Student: The starting design is an 85-residue minibinder against a DUF4440 domain-containing protein from Sphingomonadaceae.

Target: MDISAMTRRYPARLLLCAALGSALLPGLAHADTKSDLEARYAALKSAMDTREPDEIKPFLTPDFKRTDLGGNSMSADQMIDRLANIPVDPNRKSTNTIISVTLEGQTAQVEQRQDASDSREGRDGETHQFAMSELSHDTWVQTGTGWLLKSTEAEQMTISRDGQVVRTMKKGDPMPPRGAGGPGGGPGGRMGPRPDGNN

Starting binder: MNRRQRRAMERAVRKLSRKYGLSEAQVRYLLEWAESLMEDYGLDAYDAEVFLALMYGSPGSNFGGVIASPEMIKEAARLVQEILS

Modelled complex:
């Protein structure tokens, strides 16, 4: 007994029911928006792999801004200019995960995580996994040609080796502290000399 | 770092900023990360380069990490290694 099936048989009577169905809860629109944005992230990823301005710019608003964790920002043109000199790295494995989407009219505020890794032989001759996890706040704007990215702002980055956190850095932290490997470092943001003196 | 190493670091910041067209703030952040990874965590320049590439290098398909080329990252790690030695 589907409401949609009833709508097809009773167009005038189900106009209100169709209107109720068309005014589906924001959660359903939110879920559809998340899927749409997942597709946009994938399409943008493909466009950036071309390194072509004419392929990338249509995904971005004219006032697009990218802000890294250190507070340094780039325009679309600056970002694309940098990208043109960076080959695609087939050894870098990465995934993007949308954590949340908040709709505000024609704007979507997105929290997303990029996880990236590379496995390399270290100085000790053993293979180690080097990993990075970055949280960002992204702003997308819905237009007549689809969702365009207006801004992306890094919020937090965690780097790890073999599953052990080396460092977590948040937006607004001072310069990476000397103590990242010294006093107060290590898991939880502190590191000092080893307590037992073992190297 | 001692005064000689700090001055060498400042020179490296200006050199890479001019060479690669990034602000001194962007370059300083990269070089200080390289220094911290090597000095504070005992990583060699190669391991530090891998982390820097994950943080700043070519993310390939992602817009989040594109600031420094592989060549810049390798040069940054080498310069910091020399400064610390």
């Amino acid at each position: 007994m589907d409401i949609s099936a009833m709508t097809r048989r009773y167009p005038a009577r189900l106009l209100l029911c169709a209107a109720l169905g068309s005014a589906l809860l924001p959660g359903l629109a939110h879920a559809d928006t998340k899927s749409d944005l997942e597709a946009r992230y994938a399409a943008l990823k493909s466009a950036m792999d071309t390194r072509e301005p004419d392929e990338i710019k249509p995904f971005l608003t004219p006032d697009f801004k990218r802000t890294d964790l250190g507070g340094n920002s780039m325009s679309a043109d600056q970002m694309i200019d940098r990208l043109a000199n960076i080959p695609v790295d087939p050894n870098r494995k990465s995934t993007n995960t949308i954590i949340s989407v908040t709709l505000e009219g024609q704007t979507a505020q997105v929290e997303q995580r990029q996880d990236a890794s590379d496995s390399r032989e270290g100085r000790d001759g053993e293979t180690h996994q080097f990993a990075m996890s970055e949280l960002s706040h992204d702003t997308w704007v819905q237009t007549g040609t689809g969702w365009l990215l207006k801004s992306t702002e890094a919020e937090q980055m965690t780097i790890s080796r073999d599953g052990q956190v080396v460092r977590t850095m948040k937006k607004g932290d001072p310069m990476p502290p000397r103590g990242a490997g010294g006093p107060g470092g290590g898991p939880g943001g502190r590191m000092g000399p080893r307590p037992d003196g073992n190297n | 770092m001692n005064r000689r190493q700090r001055r060498a670091m400042e020179r490296a910041v200006r050199k890479l900023s001019r060479k690669y067209g990034l602000s001194e703030a962007q370059v300083r952040y990269l070089l200080e990360w390289a220094e911290s990874l090597m000095e504070d965590y005992g990583l060699d320049a190669y391991d530090a380069e891998v982390f820097l590439a994950l943080m700043y290098g070519s993310p390939g398909s992602n817009f989040g990490g594109v600031i420094a080329s592989p060549e810049m990252i390798k040069e940054a790690a080498r310069l910091v290694q020399e400064i610390l030695s």

How does it sit?

Tutor: All structures and binding changes here are computed, with no measurement to confirm them. Binder helix 3 lays F51 and L54 against the target's strands around F130. Helix 2 meets target M169, M175 and P176, and forms salt bridges with R178.

Student: The first trial is F63N, at a binder loop residue with no stable target contact. Does it raise, lower or preserve predicted binding?

Tutor: It preserves it. N63 makes a backbone hydrogen bond to target R66, while binder E35 loses its salt bridge to target R178, perhaps an even trade. The start remains the parent sequence.

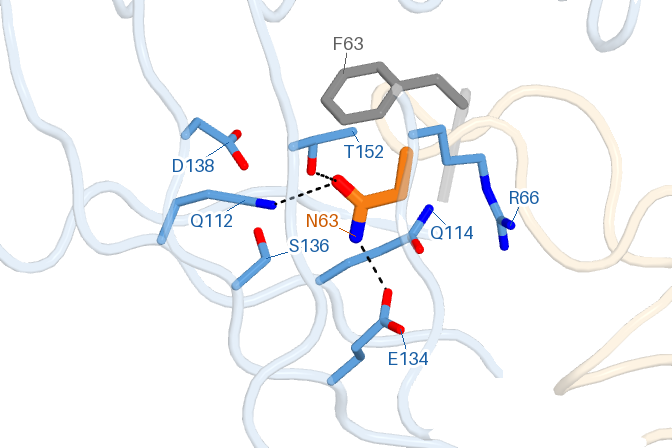
F63N near target R66 and Q114, with the old side chain gray, the new one orange and target residues blue. Here and below, any dashes link polar atoms that lie close in one sampled model; the text counts only contacts that most of the models share.

Student: Binder Y41, in helix 2, rests on target V166. Does Y41M weaken predicted binding?

Tutor: No, it strengthens it. M41 keeps target V166 and adds R167, and binder L54 gains target M132. Flexible methionine may fit this surface better than a rigid ring. Y41M joins the parent sequence.

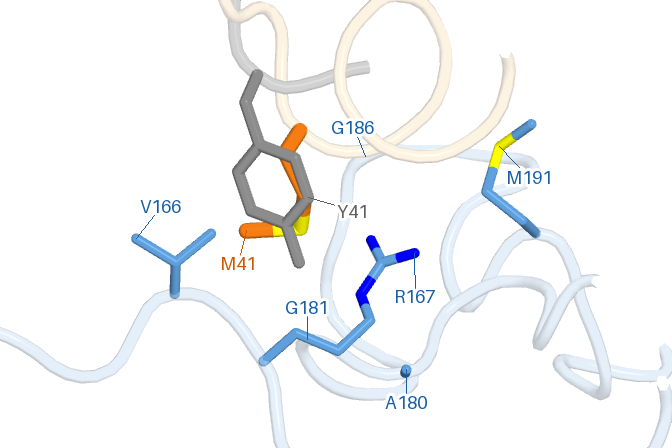
Y41M beside target V166 and R167.

Student: In the binder's loop, S61 grazes target Q114, and F63 now lies against target L44 and L149. Does S61F+F63E leave predicted affinity intact?

Tutor: No, it actually increases, and both mutations are kept. The binder shifts, F61 makes a backbone hydrogen bond to target R82, and E63 brushes target D68 and N72. Helix 2 gains contact with target P177. The new seating may explain the gain, but neither mutation can be credited alone.

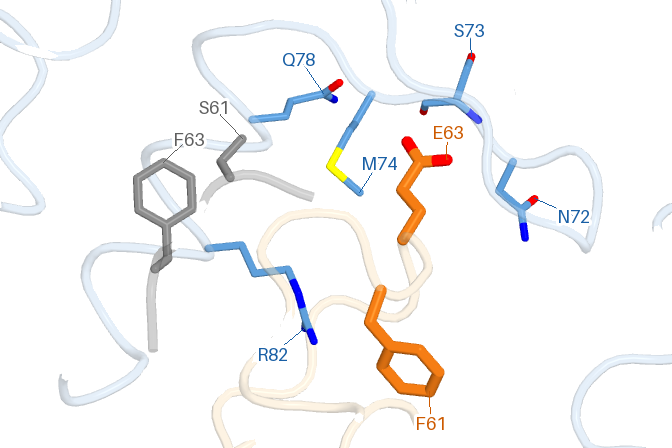
S61F+F63E near target N72 and R82, with the old binder overlaid on the new pose.

Student: Binder R6, in helix 1, has no lasting contact. L54 covers target A116, S117, D118, F130 and A131, with a backbone hydrogen bond to R92. Is complex formation favoured or disfavoured by R6K+L54Y?

Tutor: Strongly disfavoured in the prediction, so the pair is dropped. No reliable pose emerges to explain why, though tyrosine may be too bulky for leucine's site.

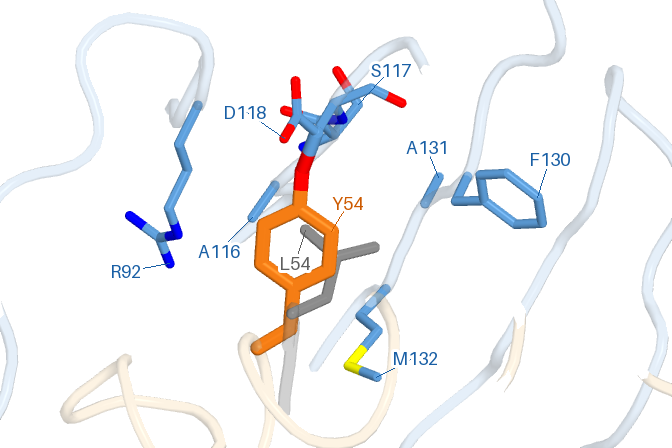
L54Y among target R92, A116 and F130.

Student: Binder V50, in helix 3, contacts target R120 and F130, while loop residue G60 skims target R66, D68 and M74. Does V50G+G60W raise, lower or preserve predicted binding?

Tutor: It raises it, and both mutations enter the parent sequence. W60 nestles among target L44, M48, F64, R66, M79 and T152, with a backbone hydrogen bond to R66. G50 makes little contact, but binder E49 gains a salt bridge to target R120. Filling a largely hydrophobic pocket probably helps, although the mutations are not separated.

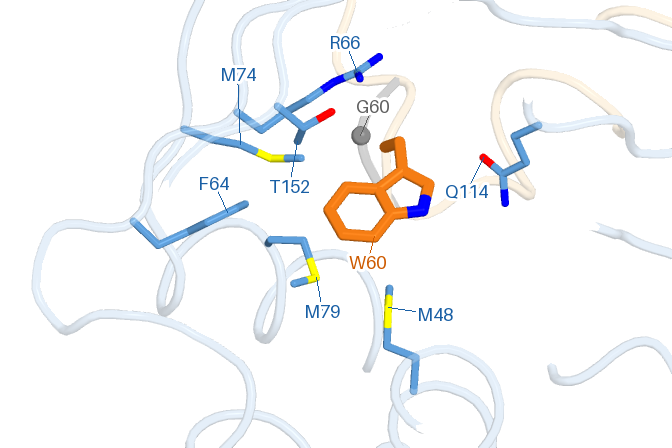
G60W among target M48, F64, R66 and M79.

Student: Binder Y29, in helix 2, lies on target M175 and P176 and hydrogen-bonds to the M175 backbone. Binder loop residue G65 has no regular partner. Does Y29Q+G65L weaken predicted binding?

Tutor: Yes, it does, so the pair is set aside. Q29 loses hold of the target, L65 only grazes target R82, and binder N62 loses its hydrogen bond to that arginine. Either the missing ring or a disturbed loop could be responsible.

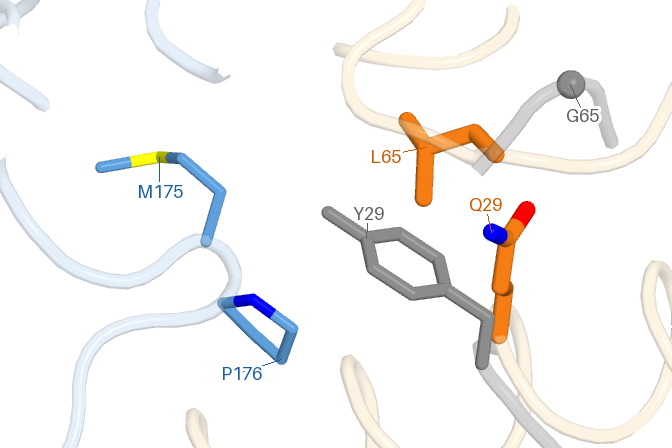
Y29Q+G65L with target M175 and P176.

Student: Binder F51 spans target F130, I159, S160, R161 and V166, and loop residue I67 meets target R82 and N85. Does F51L+I67T leave predicted affinity intact?

Tutor: Yes, it is about intact, and the parent sequence stays. L51 retains target F130 and I159, while T67 keeps only faint contact. Leucine may supply enough of the hydrophobic packing.

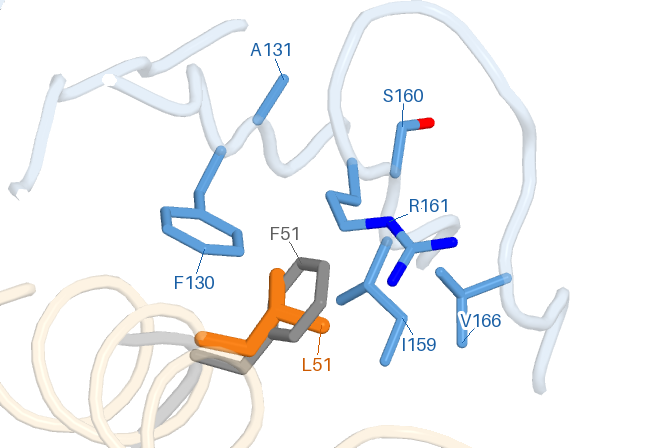
F51L beside target F130, I159 and V166.

Student: Binder G57, in helix 3, lightly touches target I86 and R92, and Y29 still holds target M175 and P176. Is complex formation favoured or disfavoured by Y29F+G57L?

Tutor: Neither; predicted formation is about unchanged, and the pair is not kept. F29 preserves the packing without the hydrogen bond, suggesting the ring matters more than the hydroxyl. L57 gains no real contact.

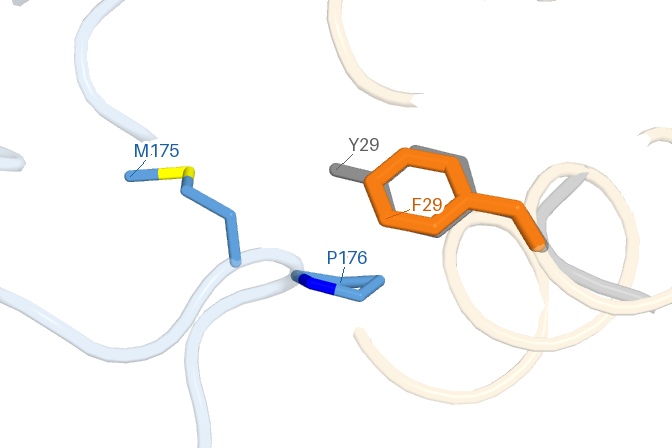
Y29F against target M175 and P176.

Student: Binder loop residue D44 brushes target R123, and L54 occupies the target's A116, F130 and M132 patch. Does D44S+L54I raise, lower or preserve predicted binding?

Tutor: It preserves it, leaving the parent sequence unchanged. S44 has no stable partner, while I54 keeps leucine's contacts and adds target D118. A hydrophobic side chain of the same size apparently serves as well.

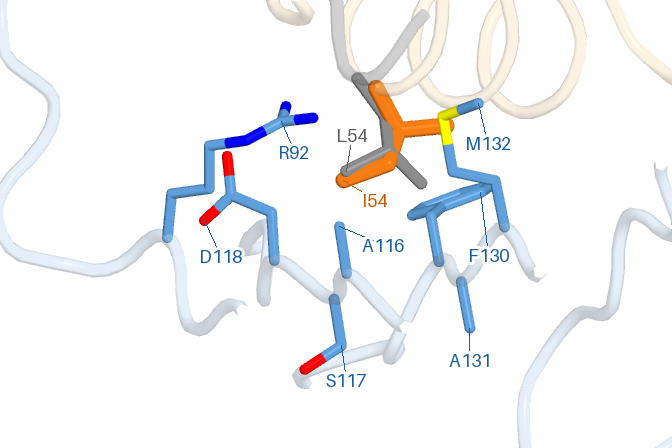
L54I among target A116, D118, F130 and M132.

Student: Binder L37, in helix 2, just reaches target I159, and L54 sits in that same patch. Does L37V+L54D weaken predicted binding?

Tutor: Yes, severely, and both are discarded. There is no dependable pose to read contacts from, but burying a charge against target F130 and M132 would plausibly be costly.

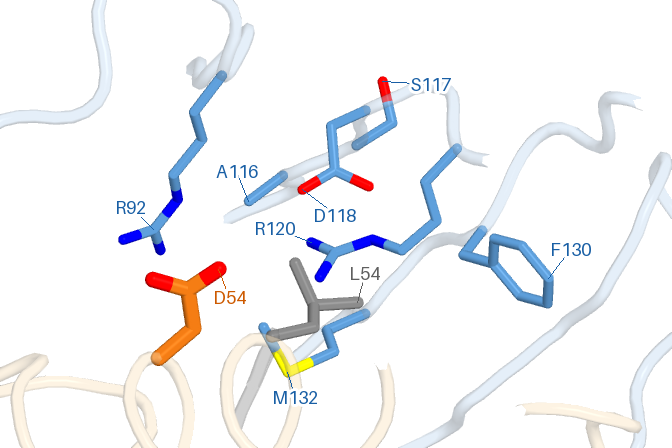
L54D near target A116, F130 and M132.

Student: Binder A53, in helix 3, skims target R92 and R120. Binder E63 now contacts target D68, L69 and M175, with hydrogen bonds to D68 and the L69 and G70 backbone. Does A53Y+E63V leave predicted affinity intact?

Tutor: No, it drops, and the parent sequence stands. Y53 leans on target R120, but V63 merely grazes target R82. Glutamate's hydrogen bonds may be worth more than the cost of sitting near the like-charged target D68, though A53Y could contribute.

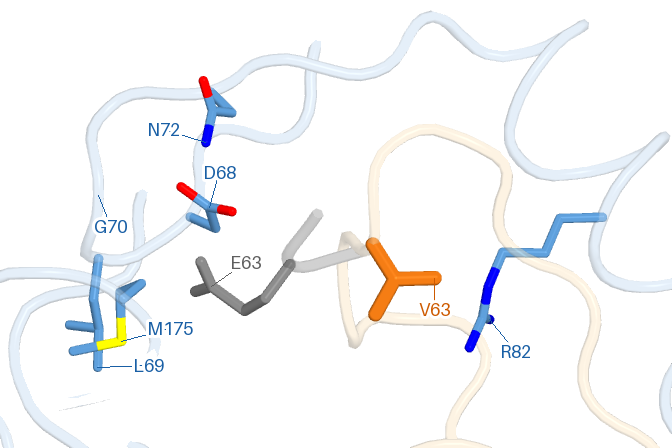
E63V near target D68, L69, G70 and R82.

Student: Binder D40, in helix 2, rests on target R178 and G179, and F51 on the strands around target F130 and I159. Is complex formation favoured or disfavoured by D40T+F51S?

Tutor: It is predicted to be heavily disfavoured, so neither is kept. T40 holds the same partners, but S51 hardly reaches target F130 and I159. Lost hydrophobic packing at binder position 51 is the likelier cause.

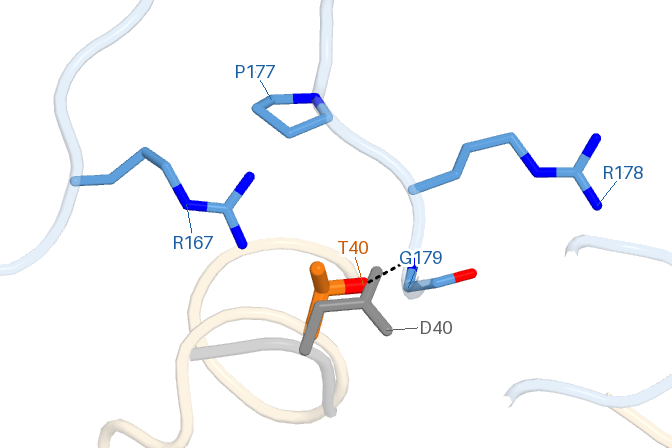
D40T beside target R178 and G179.

Student: In the binder's loop, P59 touches target M48, M79 and L83, and W60 fills the pocket by target F64. Does P59I+W60F raise, lower or preserve predicted binding?

Tutor: It lowers it, and the pair is dropped. I59 keeps proline's partners and adds target R82, but F60 contacts only target R66 and Q114. The smaller ring seems to leave the pocket unfilled, and removing proline may also loosen the loop.

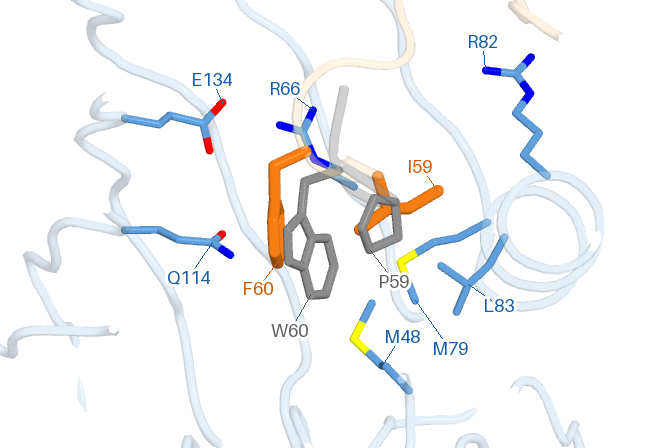
P59I+W60F among target M48, R66, M79 and Q114.

Student: In helix 3, binder E49 forms a salt bridge with target R120, and F51 covers target F130 and I159. Does E49I+F51A weaken predicted binding?

Tutor: Yes, greatly, so the parent sequence stays. I49 has no lasting contact, and A51 scarcely meets the strands. The binder shifts, and its Y29 loses target M175 and P176. Losing the salt bridge and ring together probably unseats it.

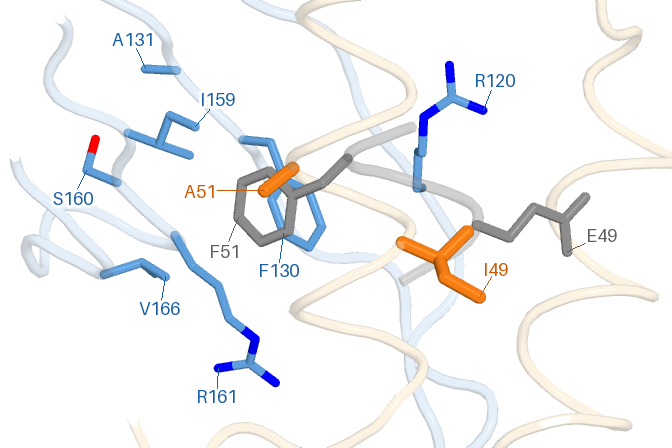
E49I+F51A near target R120, F130 and I159.

Student: E49W+F51S replaces the same binder residues, with the same starting contacts. Does it leave predicted affinity intact?

Tutor: No, it falls sharply, and the pair is rejected. W49 finds no stable partner, and S51 only brushes target F130 and I159. Every variant with a small residue at binder position 51 fares badly while the leucine variant holds up, suggesting a need for hydrophobic bulk.

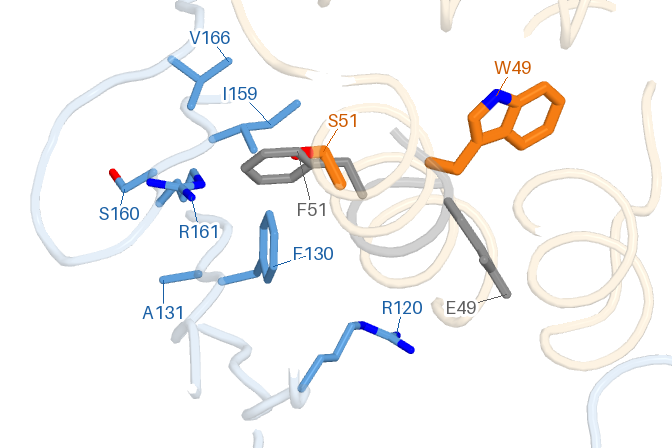
E49W+F51S near target R120, F130 and I159.

Student: Binder Y56, in helix 3, grazes target R82 and I86, while W60 sits among target L44, M48 and F64. Is complex formation favoured or disfavoured by Y56D+W60Y?

Tutor: Strongly disfavoured, by prediction, and neither is kept. The binder sits differently: D56 forms a salt bridge with target R51 and touches R92, while Y60 lies on target L69, M169 and M175. Losing the tryptophan anchor, adding a charge, or both may drive the move.

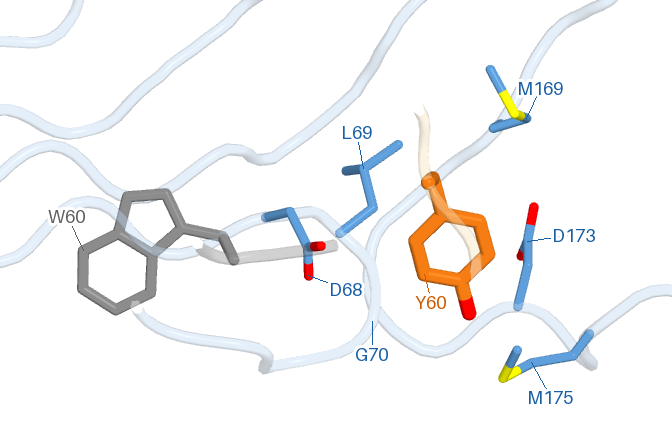
W60Y near target L69, M169 and M175, with the old binder overlaid on the new pose.

Student: Which design is best overall?

Tutor: The one carrying Y41M+V50G+G60W+S61F+F63E, which is predicted to bind far better than the start, with a confidently modelled interface.

Final binder: MNRRQRRAMERAVRKLSRKYGLSEAQVRYLLEWAESLMEDMGLDAYDAEGFLALMYGSPWFNEGGVIASPEMIKEAARLVQEILS

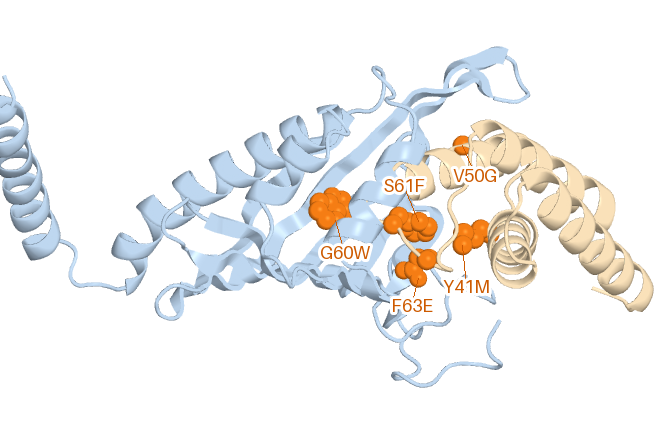
The whole final complex, with the target pale blue, the binder pale orange and side chains that differ from the start as orange spheres.

Student: What does this target want from a binder?

Tutor: Most mutations come in pairs, so individual roles are inferred. The predictions favour hydrophobic anchors on the binder: phenylalanine or leucine at 51 against target F130 and I159, leucine or isoleucine at 54 against target A116 and M132, and tryptophan at 60 in the pocket of target L44, M48, F64 and M79.

Around these, they favour an aromatic ring at binder position 29 on target M175 and P176, methionine at 41 by target V166 and R167, and glutamate at 63 to hydrogen-bond with the target's L69 and G70 backbone. On the binder, they argue against alanine or serine at 51, tyrosine or aspartate at 54, and smaller rings at 60.